Biochemist: What are the two molecules, and how does the starting design sit?

The target, a manganese transport regulator from Anaerobranca: MEKNNFHTVRGYEVLLKNKNLLTSSMEDYLEMIYRIQKEKGLVRVKTLAEKLNVRDSSVTKMVQKLGSINLINYEKYGIVKLTEEGEQIGEYLLKRHIIVEEFLKVITNDEIKLMDVEMIEHNLDPKLLEHLNQLILFFENNPDVKERFSEFKRKNK

The starting design, a 65-residue minibinder: GLEEKLLAYVDALERGDAERSRGLAEEAQRDGDYRAFYLMRKIYRRMKEADDPAAYLRRVRRQLQ

The predicted pose of the binder on its target:
Amino acid sequence: MEKNNFHTVRGYEVLLKNKNLLTSSMEDYLEMIYRIQKEKGLVRVKTLAEKLNVRDSSVTKMVQKLGSINLINYEKYGIVKLTEEGEQIGEYLLKRHIIVEEFLKVITNDEIKLMDVEMIEHNLDPKLLEHLNQLILFFENNPDVKERFSEFKRKNK
Amino acid sequence: GLEEKLLAYVDALERGDAERSRGLAEEAQRDGDYRAFYLMRKIYRRMKEADDPAAYLRRVRRQLQ
Repeated sequence: MEKNNFHTVRGYEVLLKNKNLLTSSMEDYLEMIYRIQKEKGLVRVKTLAEKLNVRDSSVTKMVQKLGSINLINYEKYGIVKLTEEGEQIGEYLLKRHIIVEEFLKVITNDEIKLMDVEMIEHNLDPKLLEHLNQLILFFENNPDVKERFSEFKRKNK
Repeated sequence: GLEEKLLAYVDALERGDAERSRGLAEEAQRDGDYRAFYLMRKIYRRMKEADDPAAYLRRVRRQLQ
């Protein structure tokens, strides 16, 4: 698993550029579109609706909003394609989610509460996120240290 | 509140009431309730990916209570 090539700068720069126009729900859509693109290569409104558990019409409204700020191209036959900027934001959001989850797994010995991930994820700046990623990589490269940390937590409950 | 919305969502998922669960997610999206929408999306995705969806939903319910 490639962990040394995490790069948040471009995606965060694009996110900031669009911050006044992006709602949290629009970010959720970009993250999901990016996930589907990685898994399947092609993103359809129907697939997105199924993954989000909403109707196609709700997806279409959101995709149109994302299109109006040039993060998505909405094509014939319900095909959704990320623009270059949309892809950069989506990749950043997915990586942020993964890093926060991994951090929380480490500090809670895999006892993560769902609401804690959301609370932390949406309030992290990219600089702090980079520090968290460095800590995760350190533990992965030093499993004996990670084990000692887990033992320390159990003894100090 | 948020916990009550999520419990209703979990209830609908446990019953297999797809129309109800979809309606709750759409309501959260429409109302701009970003926390509810975010958490419903995560619950749904993880339930669909889980080896034992019922056990996953029971775990989520415990966290909400």

Structural biologist: The binder's second helix lies against the target's Asn53 to Arg55 loop and reaches target Tyr29 and Met62. Its third helix runs across target Asp28, Glu118 and Glu121, and over Leu114 and Met115. Every structure and outcome here is a computed prediction, with no laboratory measurement behind it.

Biochemist: What happens with proline in place of the binder's Arg41?

Structural biologist: It is predicted to destabilize the complex greatly. Arginine pairs with target Asp28 and lies against Met32 and Leu52, while proline keeps only Leu52. Proline also lacks a backbone NH, so it probably disturbs the third helix. The starting design remains the baseline.

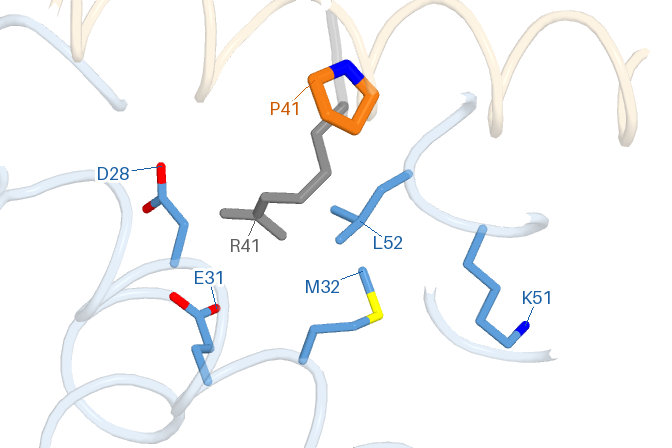
Proline in place of Arg41 near target Asp28, Met32 and Leu52, with the old side chain gray, the new one orange and target residues blue. Throughout, dashed lines are the polar contacts of just the one model drawn; the description keeps to bonds found in a majority of the models.

Biochemist: And aspartate in place of Tyr34, early in that helix?

Structural biologist: Predicted binding is improved. Tyrosine merely rests on target Ser24, whereas aspartate hydrogen bonds to Thr23, Ser25 and the backbone of Ser24 and Ser25. A target helix begins there, and a small carboxylate plausibly suits its exposed NH groups. This becomes the baseline.

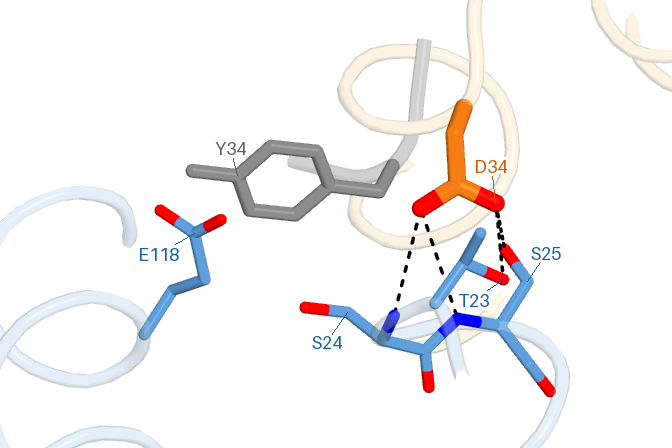
Aspartate in place of Tyr34, beside target Thr23, Ser24 and Ser25.

Biochemist: What about aspartate in place of Glu26, isoleucine in place of Leu39 and arginine in place of Lys42?

Structural biologist: The modelled interaction gets stronger. On the second helix, Asp26 keeps the salt bridge to target Arg55, adds contacts with its backbone and Val54, and hydrogen bonds to Ser58 instead of Ser57. On the third, Ile39 stays on target Leu114 and trades Glu118 for Met115. Arg42 retains lysine's pairing with target Glu121, exchanges Glu101 for Glu31 and hydrogen bonds to His97, despite nearing the target's positive Arg35. The credit cannot be divided, and all three join the baseline.

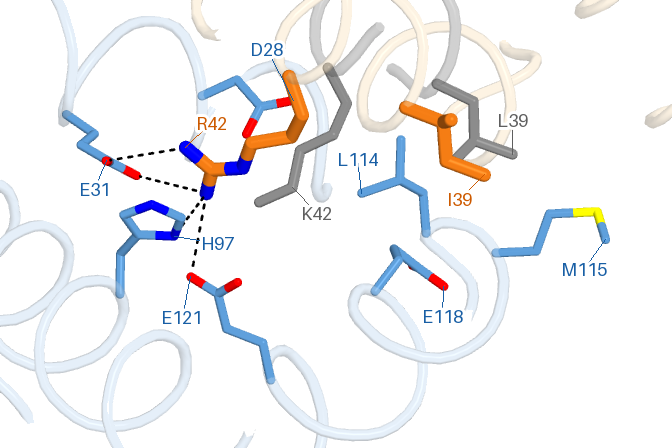
Arginine in place of Lys42 and isoleucine in place of Leu39, with target Glu31, His97, Leu114, Met115 and Glu121.

Biochemist: Next, alanine in place of Glu3, valine in place of Ile39 and tyrosine in place of Leu64?

Structural biologist: Predicted binding is essentially unchanged. Valine covers target Leu114 and Met115 as isoleucine does. Glu3 and Leu64, on the first and last helices, only graze target Met115; alanine loses that touch and tyrosine settles against it. This nonpolar patch seems tolerant, and the baseline stays.

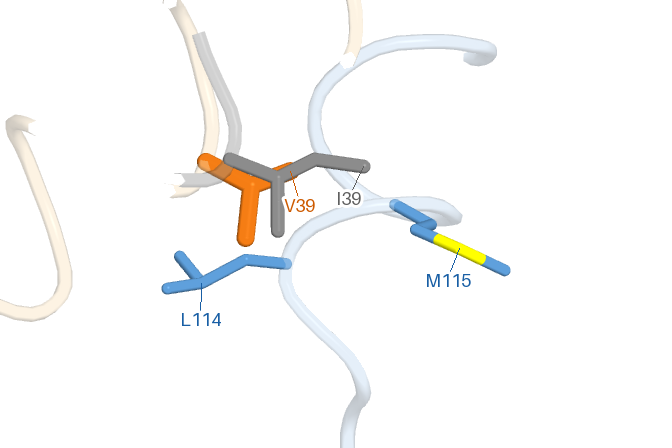
Valine in place of Ile39, by target Leu114 and Met115.

Biochemist: How about tyrosine in place of Leu2, valine in place of Ala25 and threonine in place of Asp26?

Structural biologist: That combination is expected to hurt badly. Tyr2 still meets target Met115, and Val25 presses closer to Asn53 and Val54. Threonine still touches target Arg55 but gives up the salt bridge, along with Val54 and Ser58. The lost charge or crowding at the loop could be responsible; neither is isolated.

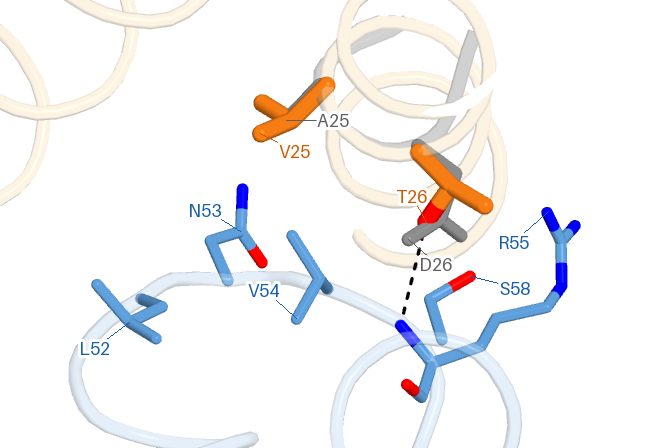
Threonine in place of Asp26 and valine in place of Ala25, along target Asn53, Val54, Arg55 and Ser58.

Biochemist: Leucine in place of Ile43, on the third helix?

Structural biologist: It is predicted to be harmless, though no gain. Both side chains rest on target Leu114, which apparently accepts either branching pattern. The baseline keeps isoleucine.

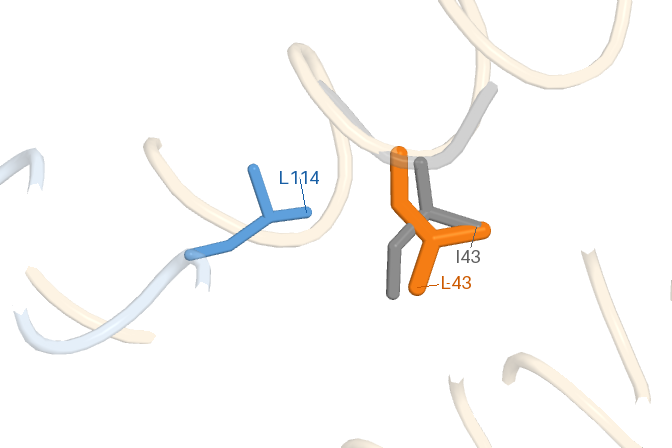
Leucine in place of Ile43, next to target Leu114.

Biochemist: What does threonine do in place of Tyr9, on the first helix?

Structural biologist: The modelled interaction gets weaker. Tyrosine hydrogen bonds to target Asn53, while threonine has no lasting contact with the target. It has a hydroxyl too, but presumably cannot carry it far enough. Tyr9 stays.

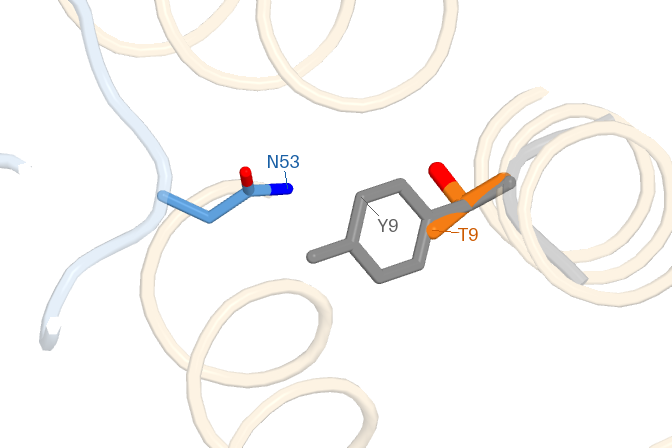
Threonine in place of Tyr9, with target Asn53.

Biochemist: And phenylalanine in place of Gln29, on the second helix?

Structural biologist: Predicted binding is sharply reduced. Glutamine hydrogen bonds to the target's Tyr29 and Ser58 backbone while nestling against Met62. Phenylalanine lies on target Ser58 and Lys61, making neither bond and leaving Tyr29 and Met62. The site appears to favor a slender side chain with a polar tip.

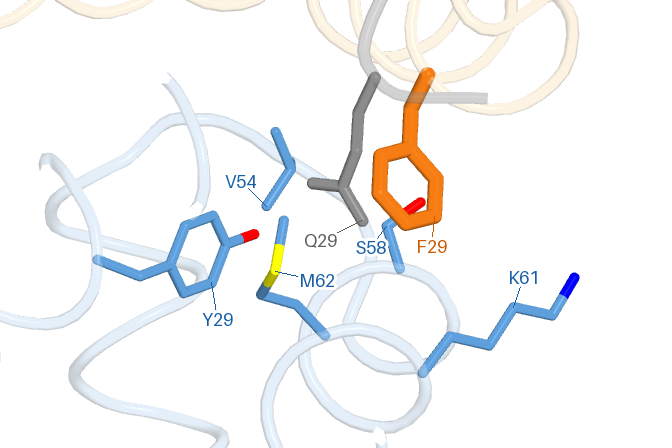
Phenylalanine in place of Gln29, among target Tyr29, Ser58, Lys61 and Met62.

Biochemist: On the same helix, tyrosine in place of Arg22, leucine in place of Ala25 and glutamine in place of Asp26?

Structural biologist: Together they are predicted to be very harmful. Arg22 stretches along target Asn53, Val54 and Arg55, but tyrosine reaches only Asn53. Leu25 leans on target Asn53 and Val54, and Gln26 reduces aspartate's network to a hydrogen bond with Arg55. The fit to the loop seems to suffer, though this step cannot apportion the blame.

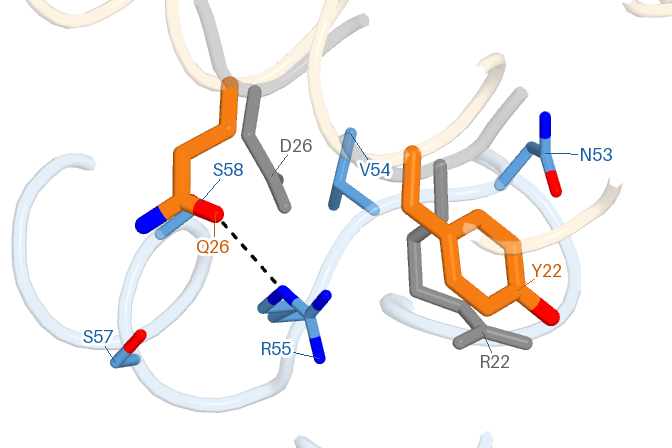
Glutamine in place of Asp26 and tyrosine in place of Arg22, facing target Asn53, Val54, Arg55 and Ser58.

Biochemist: What about glutamine in place of Arg46, further along the third helix?

Structural biologist: Predicted binding holds about level. Arginine pairs with target Glu101 and lies on Leu114, both of which glutamine only brushes. The binder's Arg42 switches to Glu101 from target Glu31 and Glu121, which may compensate. The baseline keeps Arg46.

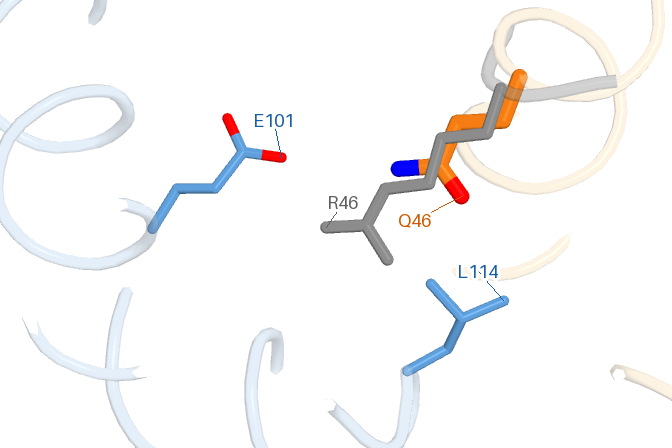
Glutamine in place of Arg46, near target Glu101 and Leu114.

Biochemist: Now threonine in place of Asp34, tryptophan in place of the binder's Arg35 and asparagine in place of Tyr38?

Structural biologist: This set is predicted to destabilize the complex. Thr34 touches target Ser25 without aspartate's hydrogen bond. Trp35 lies on target Glu118 and Met119 but cannot form arginine's salt bridge to Glu118. Asn38 hydrogen bonds to target Ser24, Ser25 and Glu118, yet abandons tyrosine's contacts with Asp28 and Glu121. The new bonds apparently fail to repay the combined losses.

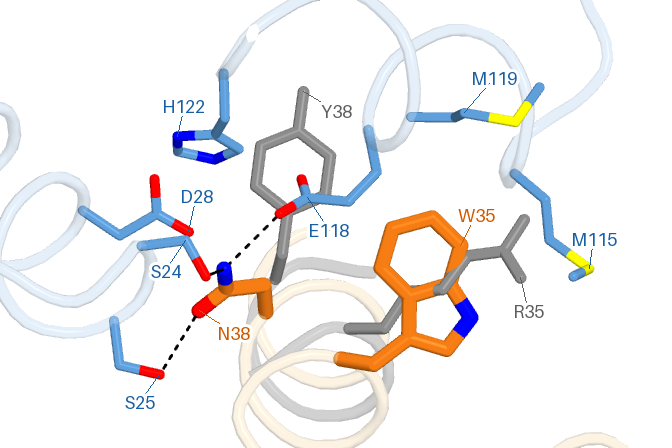
Asparagine in place of Tyr38 and tryptophan in place of Arg35, with target Ser24, Ser25, Asp28, Glu118 and Met119.

Biochemist: Phenylalanine in place of Leu2, valine in place of Leu6 and methionine in place of Gln29?

Structural biologist: The modelled interaction gets much weaker. On the first helix, Phe2 keeps hold of target Met115, while the shorter Val6 loses it. Met29 touches target Ser58 and Met62 but drops glutamine's hydrogen bonds to Tyr29 and the Ser58 backbone. That echoes phenylalanine at this position and suggests the amide matters, although the other substitutions may contribute.

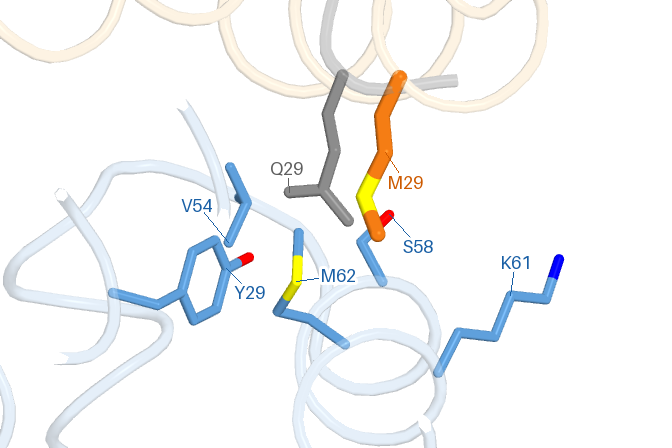
Methionine in place of Gln29, by target Tyr29, Ser58 and Met62.

Biochemist: How do phenylalanine in place of Tyr38, glutamate in place of Arg42 and methionine in place of Gln63 fare?

Structural biologist: They leave predicted binding about the same. Phe38 loses the hydrogen bond to target Glu121 but adds contacts with His97, Val117 and His122. Glu42 still bonds to target His97, shedding both the salt bridges and the like-charge approach to target Arg35. On the last helix, Met63 leaves target Lys113 and skims Ile112. Gains and losses may cancel, and the baseline stands.

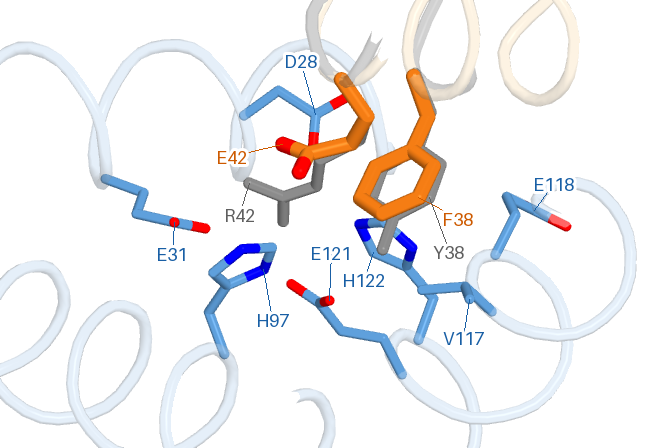
Phenylalanine in place of Tyr38 and glutamate in place of Arg42, with target Glu31, His97, Val117, Glu121 and His122.

Biochemist: On the first helix, aspartate in place of Glu3, lysine in place of Leu6 and histidine in place of Tyr9?

Structural biologist: These are expected to hurt. Asp3 loses a faint touch on target Met115, and Lys6 still lies against that residue, though it brings a charge to a nonpolar spot. His9 hardly reaches target Asn53, so the hydrogen bond disappears. That matches the threonine result, without proving position 9 is the cause.

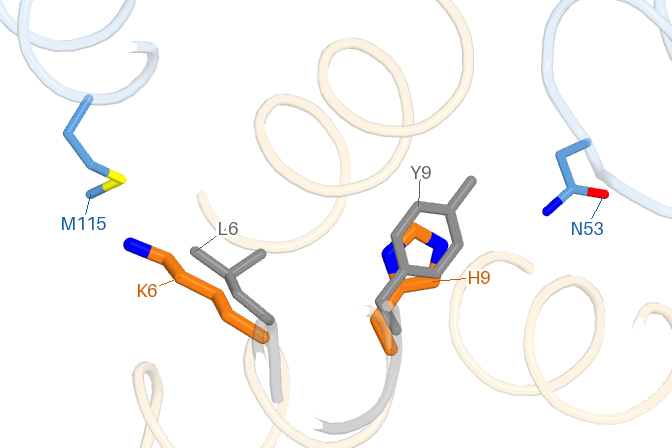
Lysine in place of Leu6 and histidine in place of Tyr9, with target Met115 and Asn53.

Biochemist: What about tyrosine in place of Arg22 by itself?

Structural biologist: Even alone, it is predicted to be very harmful. The ring again keeps target Asn53 and loses Val54 and Arg55, and the binder's Gln29 stops packing against target Ser58. Arginine's long, flexible chain probably follows the loop better. This substitution could account for much of the earlier loss in the set that included it.

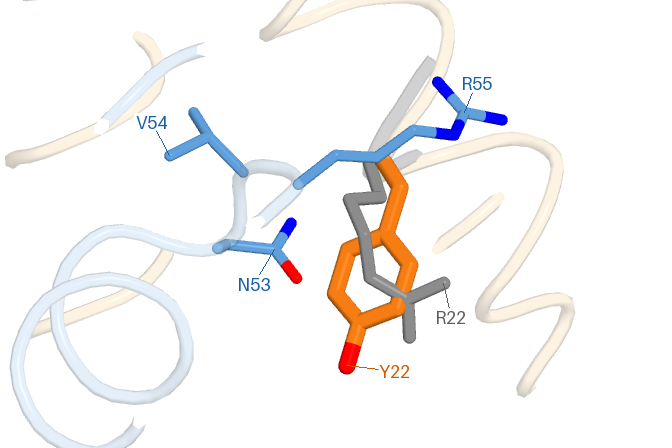
Tyrosine in place of Arg22, beside target Asn53, Val54 and Arg55.

Biochemist: And serine in place of Arg41?

Structural biologist: It is predicted to stabilize the complex. Arginine's salt bridges to target Asp28 and Glu31 and its contact with Leu52 give way to a hydrogen bond with Asp28. The binder's Arg42 and Arg45 now both pair with Asp28, Arg42 releasing target Glu121, and Arg45 settles on target Met32. A small residue seems to make room for its neighbours. It also suggests that proline's trouble lay in the backbone rather than the missing charge. Ser41 enters the baseline.

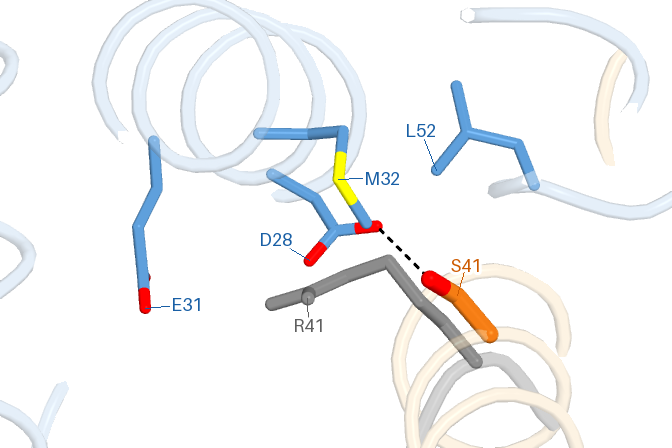
Serine in place of Arg41, with target Asp28, Glu31, Met32 and Leu52.

Biochemist: Serine in place of Arg22, tyrosine in place of Asp26 and phenylalanine in place of Arg45?

Structural biologist: Predicted binding is greatly reduced. Ser22 retains only target Asn53, and Tyr26 just grazes Ser58, so both let go of Val54 and Arg55. Phe45 lies on target Met32 and Arg35, removing a like-charge approach but also the salt bridge to Asp28. Losing the loop is a likely cause, though not separable from the change at 45.

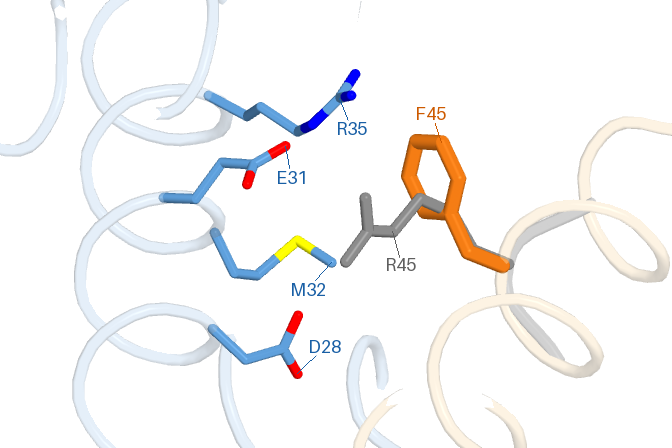
Phenylalanine in place of Arg45, near target Asp28, Met32 and Arg35.

Biochemist: Which design comes out best overall?

Structural biologist: The baseline carrying Asp26, Asp34, Ile39, Ser41 and Arg42. Its predicted binding is greatly improved over the start, and its interface is modelled with confidence.

Its sequence: GLEEKLLAYVDALERGDAERSRGLADEAQRDGDDRAFYIMSRIYRRMKEADDPAAYLRRVRRQLQ

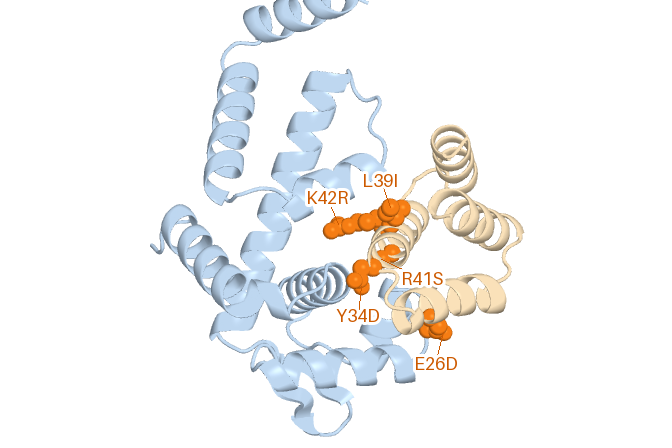
The whole final complex, with the target pale blue, the binder pale orange and the side chains that differ from the start as orange spheres.

Biochemist: So what does this target want from a binder?

Structural biologist: The predictions favor a close fit around the target's Asn53 to Arg55 loop. On the binder, that means tyrosine at 9 to reach the asparagine, arginine at 22 to lie along the loop, and a carboxylate at 26 for the salt bridge, though 26 only ever changes alongside other positions. Glutamine at 29 supplies hydrogen bonds to target Tyr29 and Ser58.

On the third helix, they favor aspartate at 34 for the helix start at target Ser24 and Ser25, and a small polar residue at 41, letting the binder's Arg42 and Arg45 reach target Asp28. Arginine at 35 and an aromatic ring at 38 look worth keeping, on evidence from combined substitutions. Binder positions 39 and 43 accept different branched nonpolar side chains over target Leu114 and Met115, and the charges at 42 and 46 seem negotiable.

The predictions argue against proline within the third helix, shorter residues at 9, tyrosine at 22, nonpolar side chains at 29 and, more tentatively, extra bulk at 25.